# Mutations in a minibinder against a UPF0033 domain-containing protein

The target was a UPF0033 domain-containing protein from Gammaproteobacteria.

Target sequence: MEILDLRNLHCPMPILKTKQALQKMNEGEEITVVTTDPHSEIDFKAFLGKTSNQLMKFWVKDGEYFFIIKKING

Starting binder sequence: EEEEEEEEEEDEEAEEDEEEIEDMLEIMDEQLEALKDELEEIGEEEALEEARRKLKRARRRREDPKTVREVRRLYRNLRSKVLEKYEEEQEEED

The two are predicted to dock like this:
């Protein structure tokens, strides 16, 4: 499971970097993304809702926002 | 004497190449559309339409860094308002 560290990036950069990472992934692979932007949940849900990729897990810990995303080719 | 330079919100800097600018604009457009109903629900439809107009202008020009910064700032503000309103409604006893 790879971890994409996007802490300290301001919107919309976390979404952009995640999109770029997903484009390089094979179907079925998962990536863990960590951000520090408190609006990340809204951004990621909106972003993933426009794709076939699946948010497998979301949690918050100590002001850090974690997303496990599974690559799904539409 | 201290001069507070509050007008400089250049919080992006690293790789804001022309390529990333186009991608950022596309993402912000998609995100605003996804939040449209929530923004209208909280009475921010004027701000939403302003942001969308500036976004269309930035996408057409794509190399106007001033417009890109303005759209990015408006987008961040609208996201904050959605979150704050949601939290306020929760505190008002469901």
């Amino acid at each position: 499971m790879e971890i994409l560290d996007l802490r300290n990036l301001h919107c919309p950069m976390p979404i952009l970097k995640t999109k770029q990472a997903l484009q390089k992934m094979n179907e079925g692979e998962e990536i863990t993304v960590v951000t520090t932007d408190p609006h990340s949940e809204i951004d990621f849900k909106a972003f993933l809702g426009k794709t076939s990729n699946q948010l497998m897990k979301f949690w918050v810990k100590d002001g850090e926002y974690f997303f496990i995303i599974k690559k799904i080719n539409g | 004497e201290e001069e507070e330079e509050e007008e400089e919100e250049e919080d992006e800097e690293a790789e804001e190449d022309e390529e990333e600018i186009e991608d950022m604009l596309e993402i912000m457009d998609e995100q605003l559309e996804a939040l449209k109903d929530e923004l209208e629900e909280i009475g921010e439809e004027e701000a939403l339409e302003e942001a969308r107009r500036k976004l269309k202008r930035a996408r057409r020009r794509r190399e106007d860094p001033k417009t890109v910064r303005e759209v990015r700032r408006l987008y961040r503000n609208l996201r904050s308002k959605v979150l704050e309103k949601y939290e306020e409604e929760q505190e008002e006893e469901d």

All structures, and every gain, loss or lack of change described here, were computed rather than measured.

## Glutamate 30 to asparagine, arginine 79 to leucine

These binder mutations were expected to enhance affinity, and the design became the parent sequence. Leu79 gave up salt bridges to target Asp37 and Asp43 but still lay against Cys11, His39 and Asp43, while binder Gln31 gained a hydrogen bond to Asp43. The acidic patch apparently did not require a positive partner. Position 30 still only grazed target Lys50.

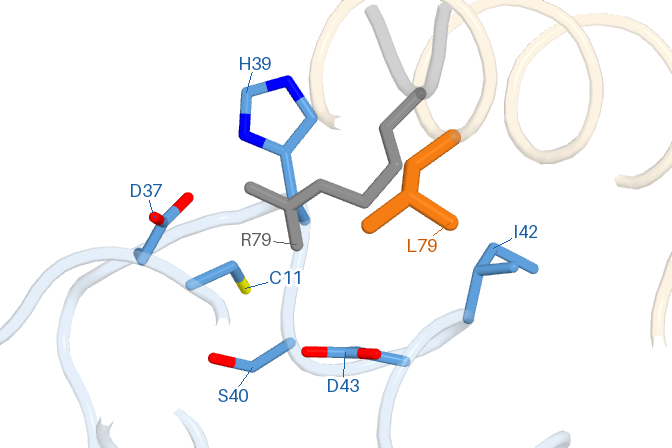
Arginine 79 to leucine, with the old side chain gray, the new one orange, and target residues including Asp37, His39 and Asp43 blue. In every panel, a dashed line is a polar contact in that particular model; a bond that most other predictions lack is treated as absent in the text.

## Glutamate 20 to valine, leucine 35 to aspartate, leucine 83 to isoleucine

This design was predicted to bind far more weakly and was discarded. It could not be placed reliably on the target. Binder Leu35 had covered target Ile42 and Ala46, where burying a carboxylate would probably be costly, although Val20 also removed a salt-bridge partner for target Lys17.

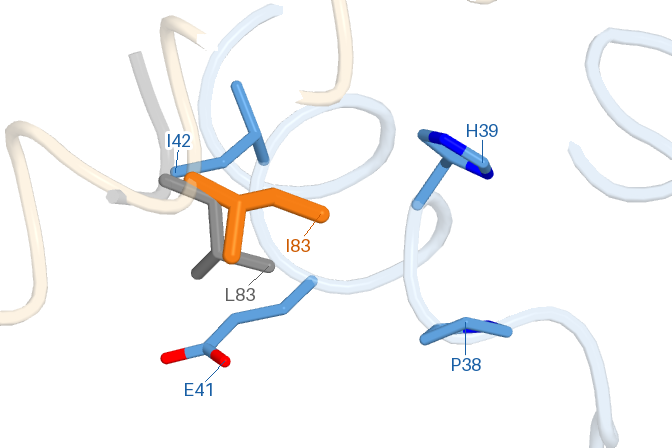
Leucine 83 to isoleucine, overlaid on the parent pose near target Pro38 and Ile42.

## Serine 80 to isoleucine, tyrosine 86 to methionine

The predicted effect was negative, and neither mutation was kept. Met86 reached target Ile42, but Ile80 replaced a hydrogen bond to target His39 with nonpolar contact, possibly a poor trade beside a polar ring.

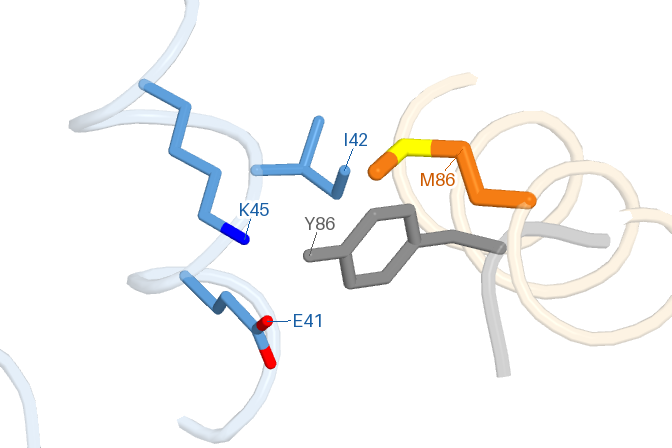
Tyrosine 86 to methionine, beside target Glu41, Ile42 and Lys45.

## Glutamine 31 to asparagine, arginine 72 to threonine, valine 82 to leucine

Together these were expected to help and were carried forward. The shorter Asn31 kept the hydrogen bonds to target Asp43 and added one to the Phe47 backbone, which may have outweighed the bond that Arg72 had made to the target's His10 backbone. Leu82, like valine, rested on target Ile42.

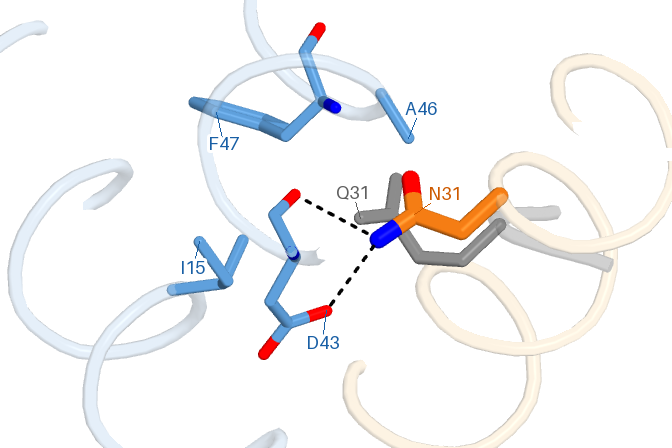
Glutamine 31 to asparagine, among target Asp43, Ala46 and Phe47.

## Isoleucine 27 to methionine, leucine 35 to tryptophan, leucine 79 to isoleucine

This combination was expected to reduce affinity sharply and was dropped. Met27 reached target Phe47 and Trp35 bonded to the target's Ile42 backbone, but binder Asn31 lost its Phe47 packing and its bond to the Asp43 side chain. The new residues may have crowded it.

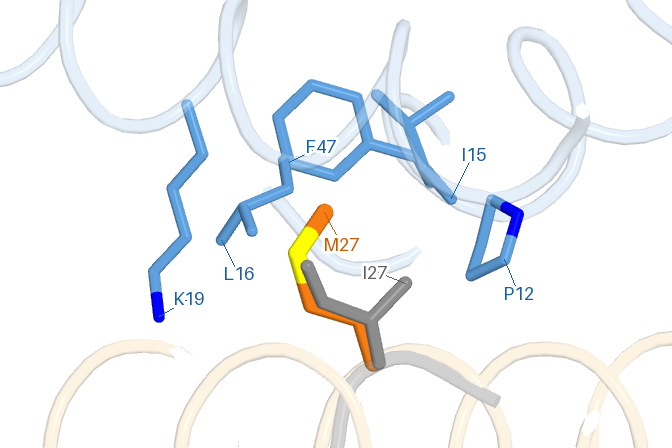
Isoleucine 27 to methionine, near target Ile15, Leu16 and Phe47.

## Asparagine 31 to glutamine, tyrosine 75 to lysine, serine 80 to isoleucine

These were predicted to be very harmful, so the parent sequence stood. No dependable binding mode emerged. All three original side chains had formed hydrogen bonds to target Asp43 or His39, suggesting that this polar network mattered collectively.

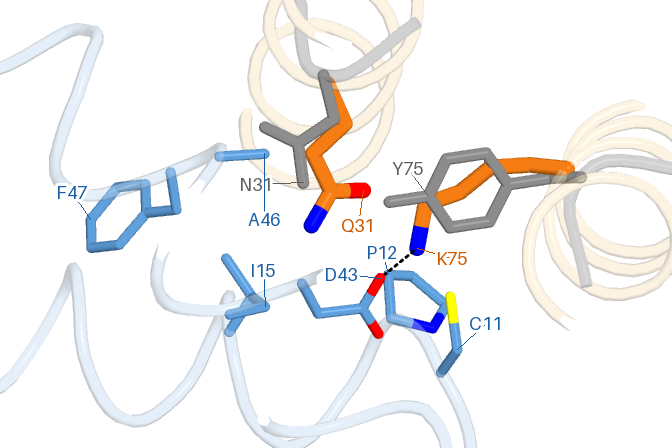
Asparagine 31 to glutamine and tyrosine 75 to lysine, with target Cys11, Asp43 and Phe47.

## Glutamate 33 to histidine, leucine 79 to methionine, leucine 83 to valine

This set was expected to hurt and was not retained. Met79 lost contact with target Asp43, and the smaller Val83 no longer reached target Pro38, so the leucines probably filled this surface better. His33 made no lasting contact.

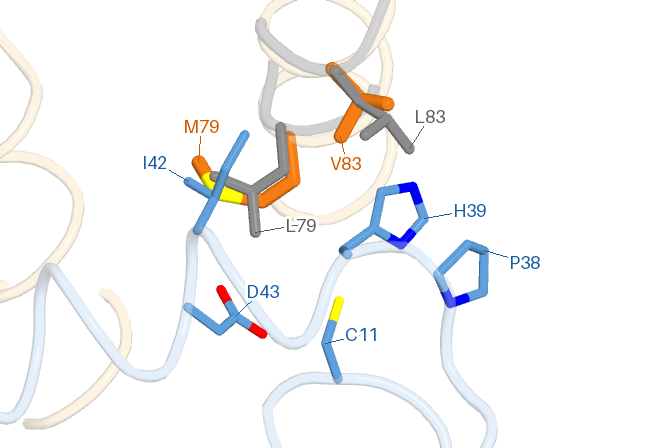
Leucine 79 to methionine and leucine 83 to valine, facing target Pro38, His39 and Asp43.

## Alanine 34 to serine, leucine 35 to lysine, tyrosine 75 to threonine

The predicted effect was strongly negative, and the design was set aside. Its placement on the target was uncertain. Lys35 would bring charge to nonpolar target Ile42 and Ala46, and Thr75 was probably too short to preserve tyrosine's hydrogen bond to target Asp43.

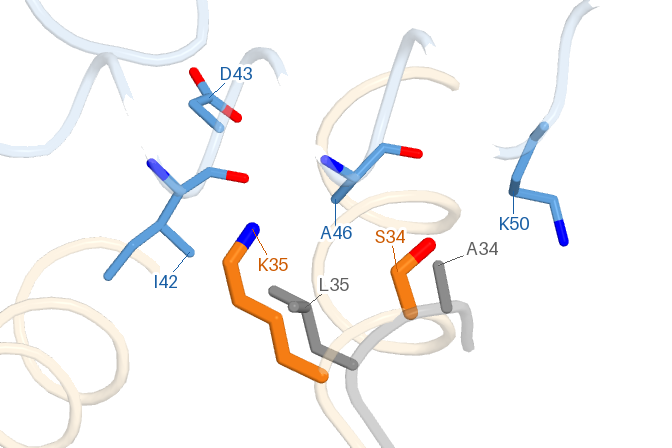
Leucine 35 to lysine and alanine 34 to serine, overlaid on the parent pose near target Ile42, Ala46 and Lys50.

## Glutamate 9 to alanine, glutamate 16 to leucine, alanine 34 to valine

This design was predicted to bind more tightly and became the parent sequence. Leu16, in a binder loop, made new contacts with the target's Met13 and Leu16, while Val34 spanned target Ala46 as well as Lys50. Binder Glu12 also engaged target Leu9, His10 and Met13. The broader interface plausibly explained the gain.

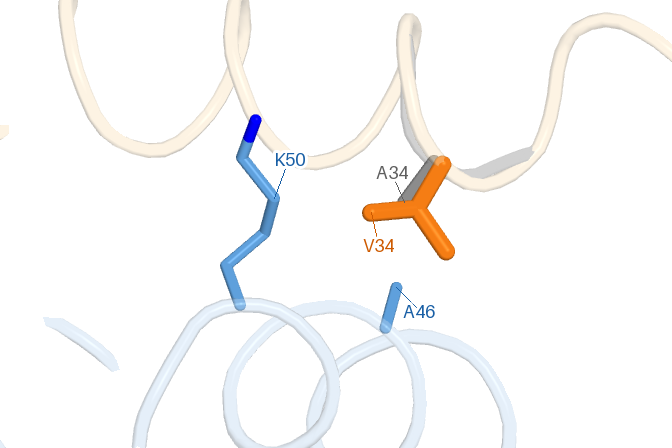
Alanine 34 to valine, against target Ala46 and Lys50.

## Glutamate 1 to asparagine, methionine 24 to leucine, glutamate 91 to alanine

These were predicted to be helpful and were adopted. Leu24 retained contact with target Pro12 and added target Leu16, a sensible match for a branched hydrocarbon. Binder positions 1 and 91 stayed off the interface, though removing their charges may also have contributed.

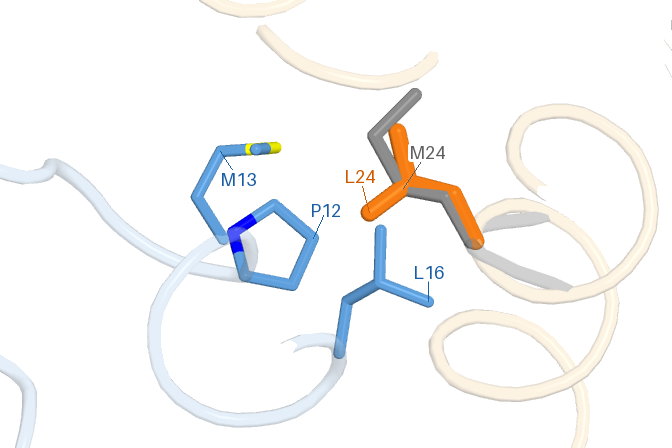
Methionine 24 to leucine, beside target Pro12, Met13 and Leu16.

## Aspartate 17 to serine, methionine 28 to isoleucine, leucine 35 to valine

The mutations were predicted to be harmless, but the parent sequence was kept. Ile28 still met target Pro12, and Ser17 remained unengaged. Val35 withdrew from target Ile42 and only brushed Ala46, while binder Tyr75 and Arg76 gained contacts. A smaller nonpolar residue thus seemed tolerable at position 35.

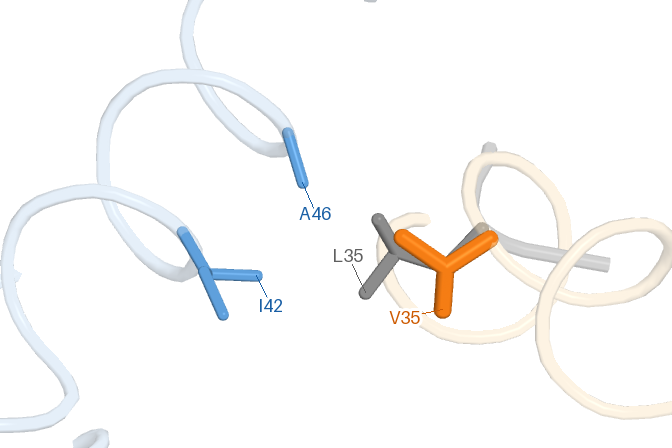
Leucine 35 to valine, near target Ile42 and Ala46.

## Alanine 9 to valine, valine 34 to arginine, leucine 79 to isoleucine

This design was predicted to bind more weakly and was dropped. Arg34 left target Ala46 for Gly49, and Ile79 lost target Asp43, perhaps because its side chain branches closer to the backbone. Val9 preserved the contact with target His10.

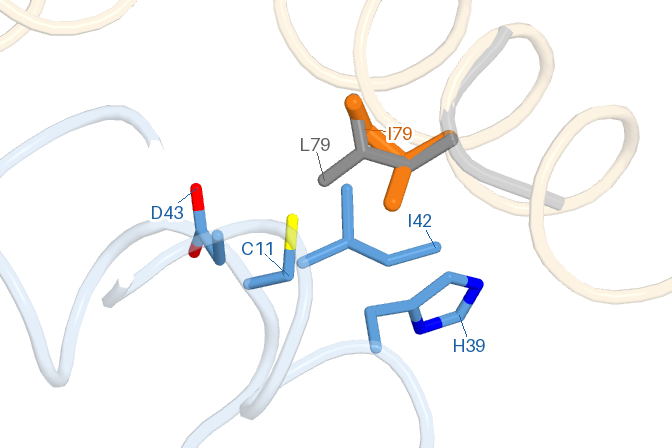
Leucine 79 to isoleucine, facing target His39, Ile42 and Asp43.

## Isoleucine 27 to arginine, asparagine 30 to serine

The pair was expected to reduce affinity greatly and was rejected. The modelled complex was unreliable. Ile27 had nestled against target Ile15, Leu16 and Lys19, where arginine would likely face both a greasy surface and a like charge. Ser30 also shortened a side chain that had touched target Lys50.

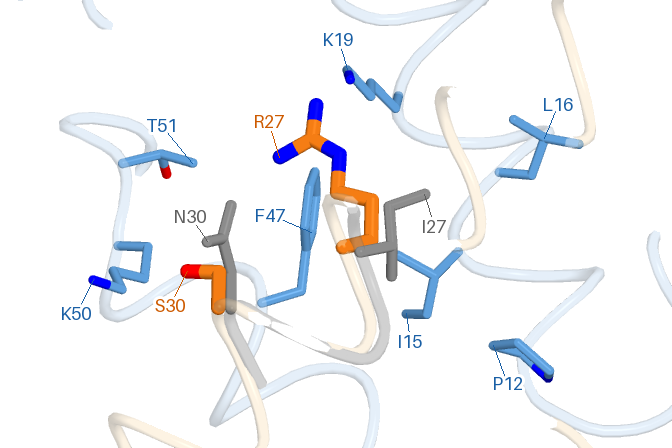
Isoleucine 27 to arginine and asparagine 30 to serine, overlaid on the parent pose near target Ile15, Lys19 and Lys50.

## Glutamate 5 to tyrosine, glutamate 12 to glutamine, asparagine 31 to lysine

The predicted effect was about neutral, leaving the parent sequence in place. Tyr5 formed hydrogen bonds to target Asp37 and His39, Gln12 bonded to the target backbone at Asn8 and His10, and Lys31 exchanged asparagine's hydrogen bonds for a salt bridge to target Asp43. Contacts lost by binder Leu24, Glu26 and Met28 may have cancelled any benefit.

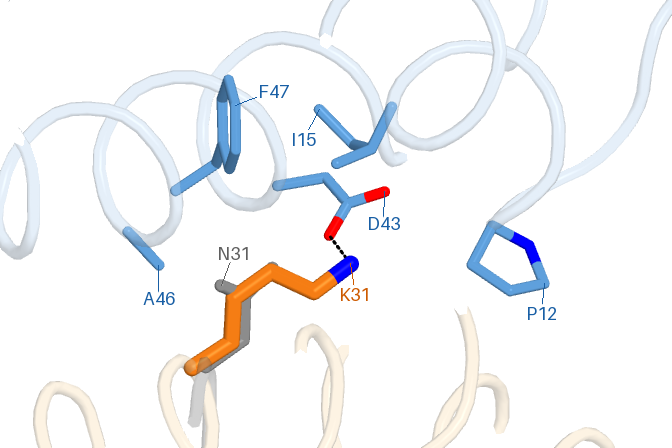
Asparagine 31 to lysine, among target Asp43, Ala46 and Phe47.

## Glutamate 12 to lysine, glutamate 26 to methionine, leucine 82 to phenylalanine

These were predicted to be harmful and were not kept. Lys12 lost the hydrogen bonds to target His10, and Met26 could not sustain the salt bridge to target Lys19. Either loss could account for the result, whereas Phe82 still lay on target Ile42.

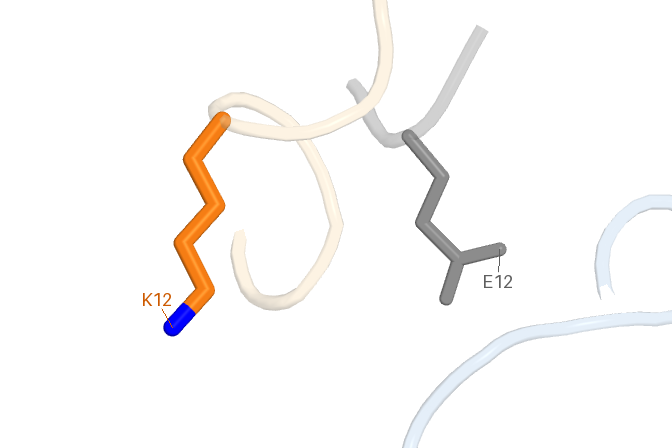
Glutamate 12 to lysine, with the parent binder overlaid on the new pose and no target residue near enough to draw.

## Isoleucine 27 to valine, leucine 83 to phenylalanine, tyrosine 86 to lysine

This combination was expected to hurt and was discarded. Val27 touched target Ile15 but fell short of Leu16 and Lys19, suggesting that reach mattered there. Phe83 shifted from target Ile42 to His39, while Lys86 stayed against Ile42.

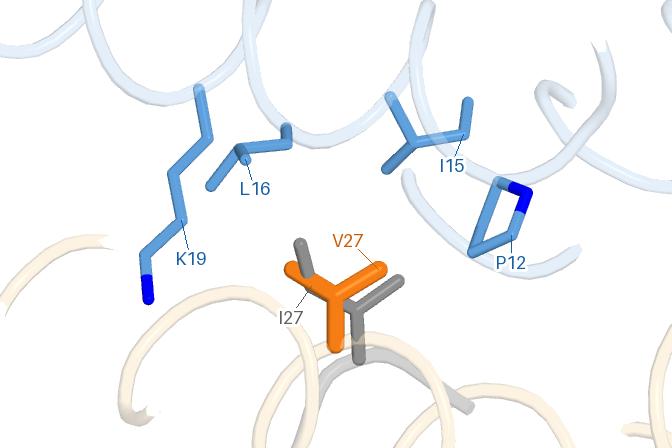
Isoleucine 27 to valine, beside target Ile15, Leu16 and Lys19.

## Glutamate 20 to arginine, arginine 76 to glutamine, leucine 79 to phenylalanine

The design was predicted to bind much more weakly and was abandoned. Arg20 lost a hydrogen bond to target Gln20, and binder Ala9 and Leu24 each shed a contact, yet Gln76 and Phe79 kept the earlier partners. These modest changes did not explain so large an effect.

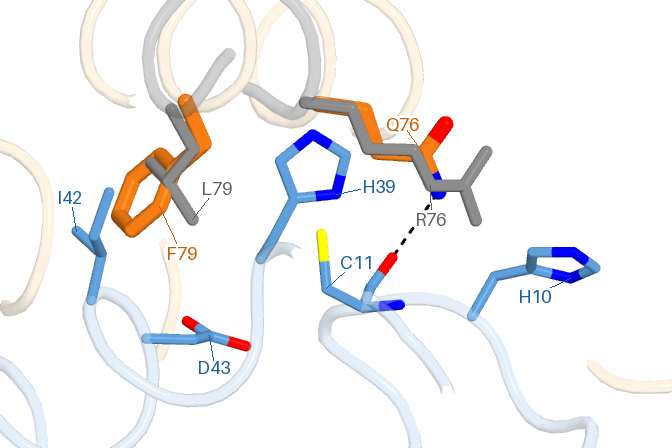
Leucine 79 to phenylalanine and arginine 76 to glutamine, near target Cys11, His39 and Asp43.

## Glutamate 13 to isoleucine, glutamate 22 to histidine, lysine 54 to leucine

The predicted effect was positive, and all three were retained. Ile13 merely skimmed target Met13, and His22 and Leu54 made no stable contact. The benefit may have been indirect, since binder Glu8 and Glu12 both gained contacts with target His10.

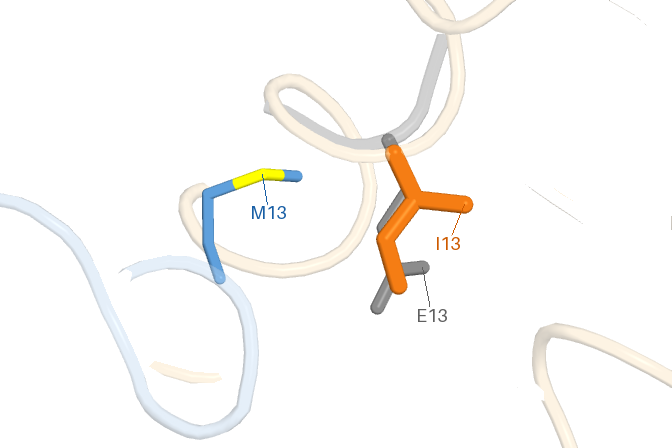
Glutamate 13 to isoleucine, near target Met13.

## Glutamate 8 to glutamine, alanine 9 to glycine, isoleucine 27 to histidine

These were expected to hurt substantially and were rejected. Gln8 lost its hydrogen bond to target His10, which Gly9 scarcely reached. His27 bonded to target Asp43 but left Leu16 and Lys19, probably a poor exchange for nonpolar packing. Glycine may also have destabilized the binder's first helix.

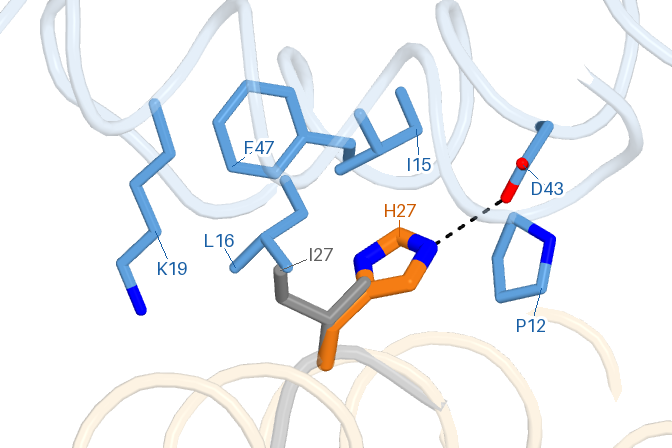
Isoleucine 27 to histidine, among target Ile15, Leu16, Asp43 and Phe47.

## The resulting binder and the target's preferences

The best design carried Ile13, His22 and Leu54 on top of the earlier retained mutations. It was predicted to bind far more tightly than the starting binder, with a confidently modelled interface.

Final binder sequence: NEEEEEEEAEDEIAELDEEEIHDLLEIMDNNLEVLKDELEEIGEEEALEEARRLLKRARRRREDPKTVREVTRLYRNLLSKLLEKYEEEQAEED

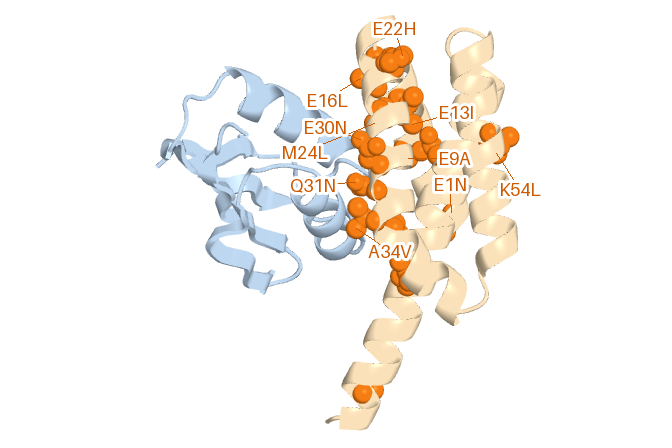
The final complex, with the target pale blue, the binder pale orange and side chains that differ from the start as orange spheres.

Because mutations came in groups, preferences at single positions remained inferences. The predictions favored aliphatic binder residues on two patches: Leu16, Leu24 and Ile27 over the target's Pro12, Met13, Ile15 and Leu16, and Val34, Leu35 and Leu82 over its Ile42 and Ala46. Binder Leu79 and Leu83 suited the surface around target Pro38, His39 and Asp43.

They also favored polar partners around that core: binder Asn31 and Tyr75 for target Asp43, Ser80 for target His39, Arg76 for target Cys11 and Asp37, Glu8 and Glu12 for target His10, and Asp23 and Glu26 for target Lys19. They disfavored designs that put charge at binder position 35, or that replaced Ile27, Tyr75, Leu79, Ser80 or Leu83.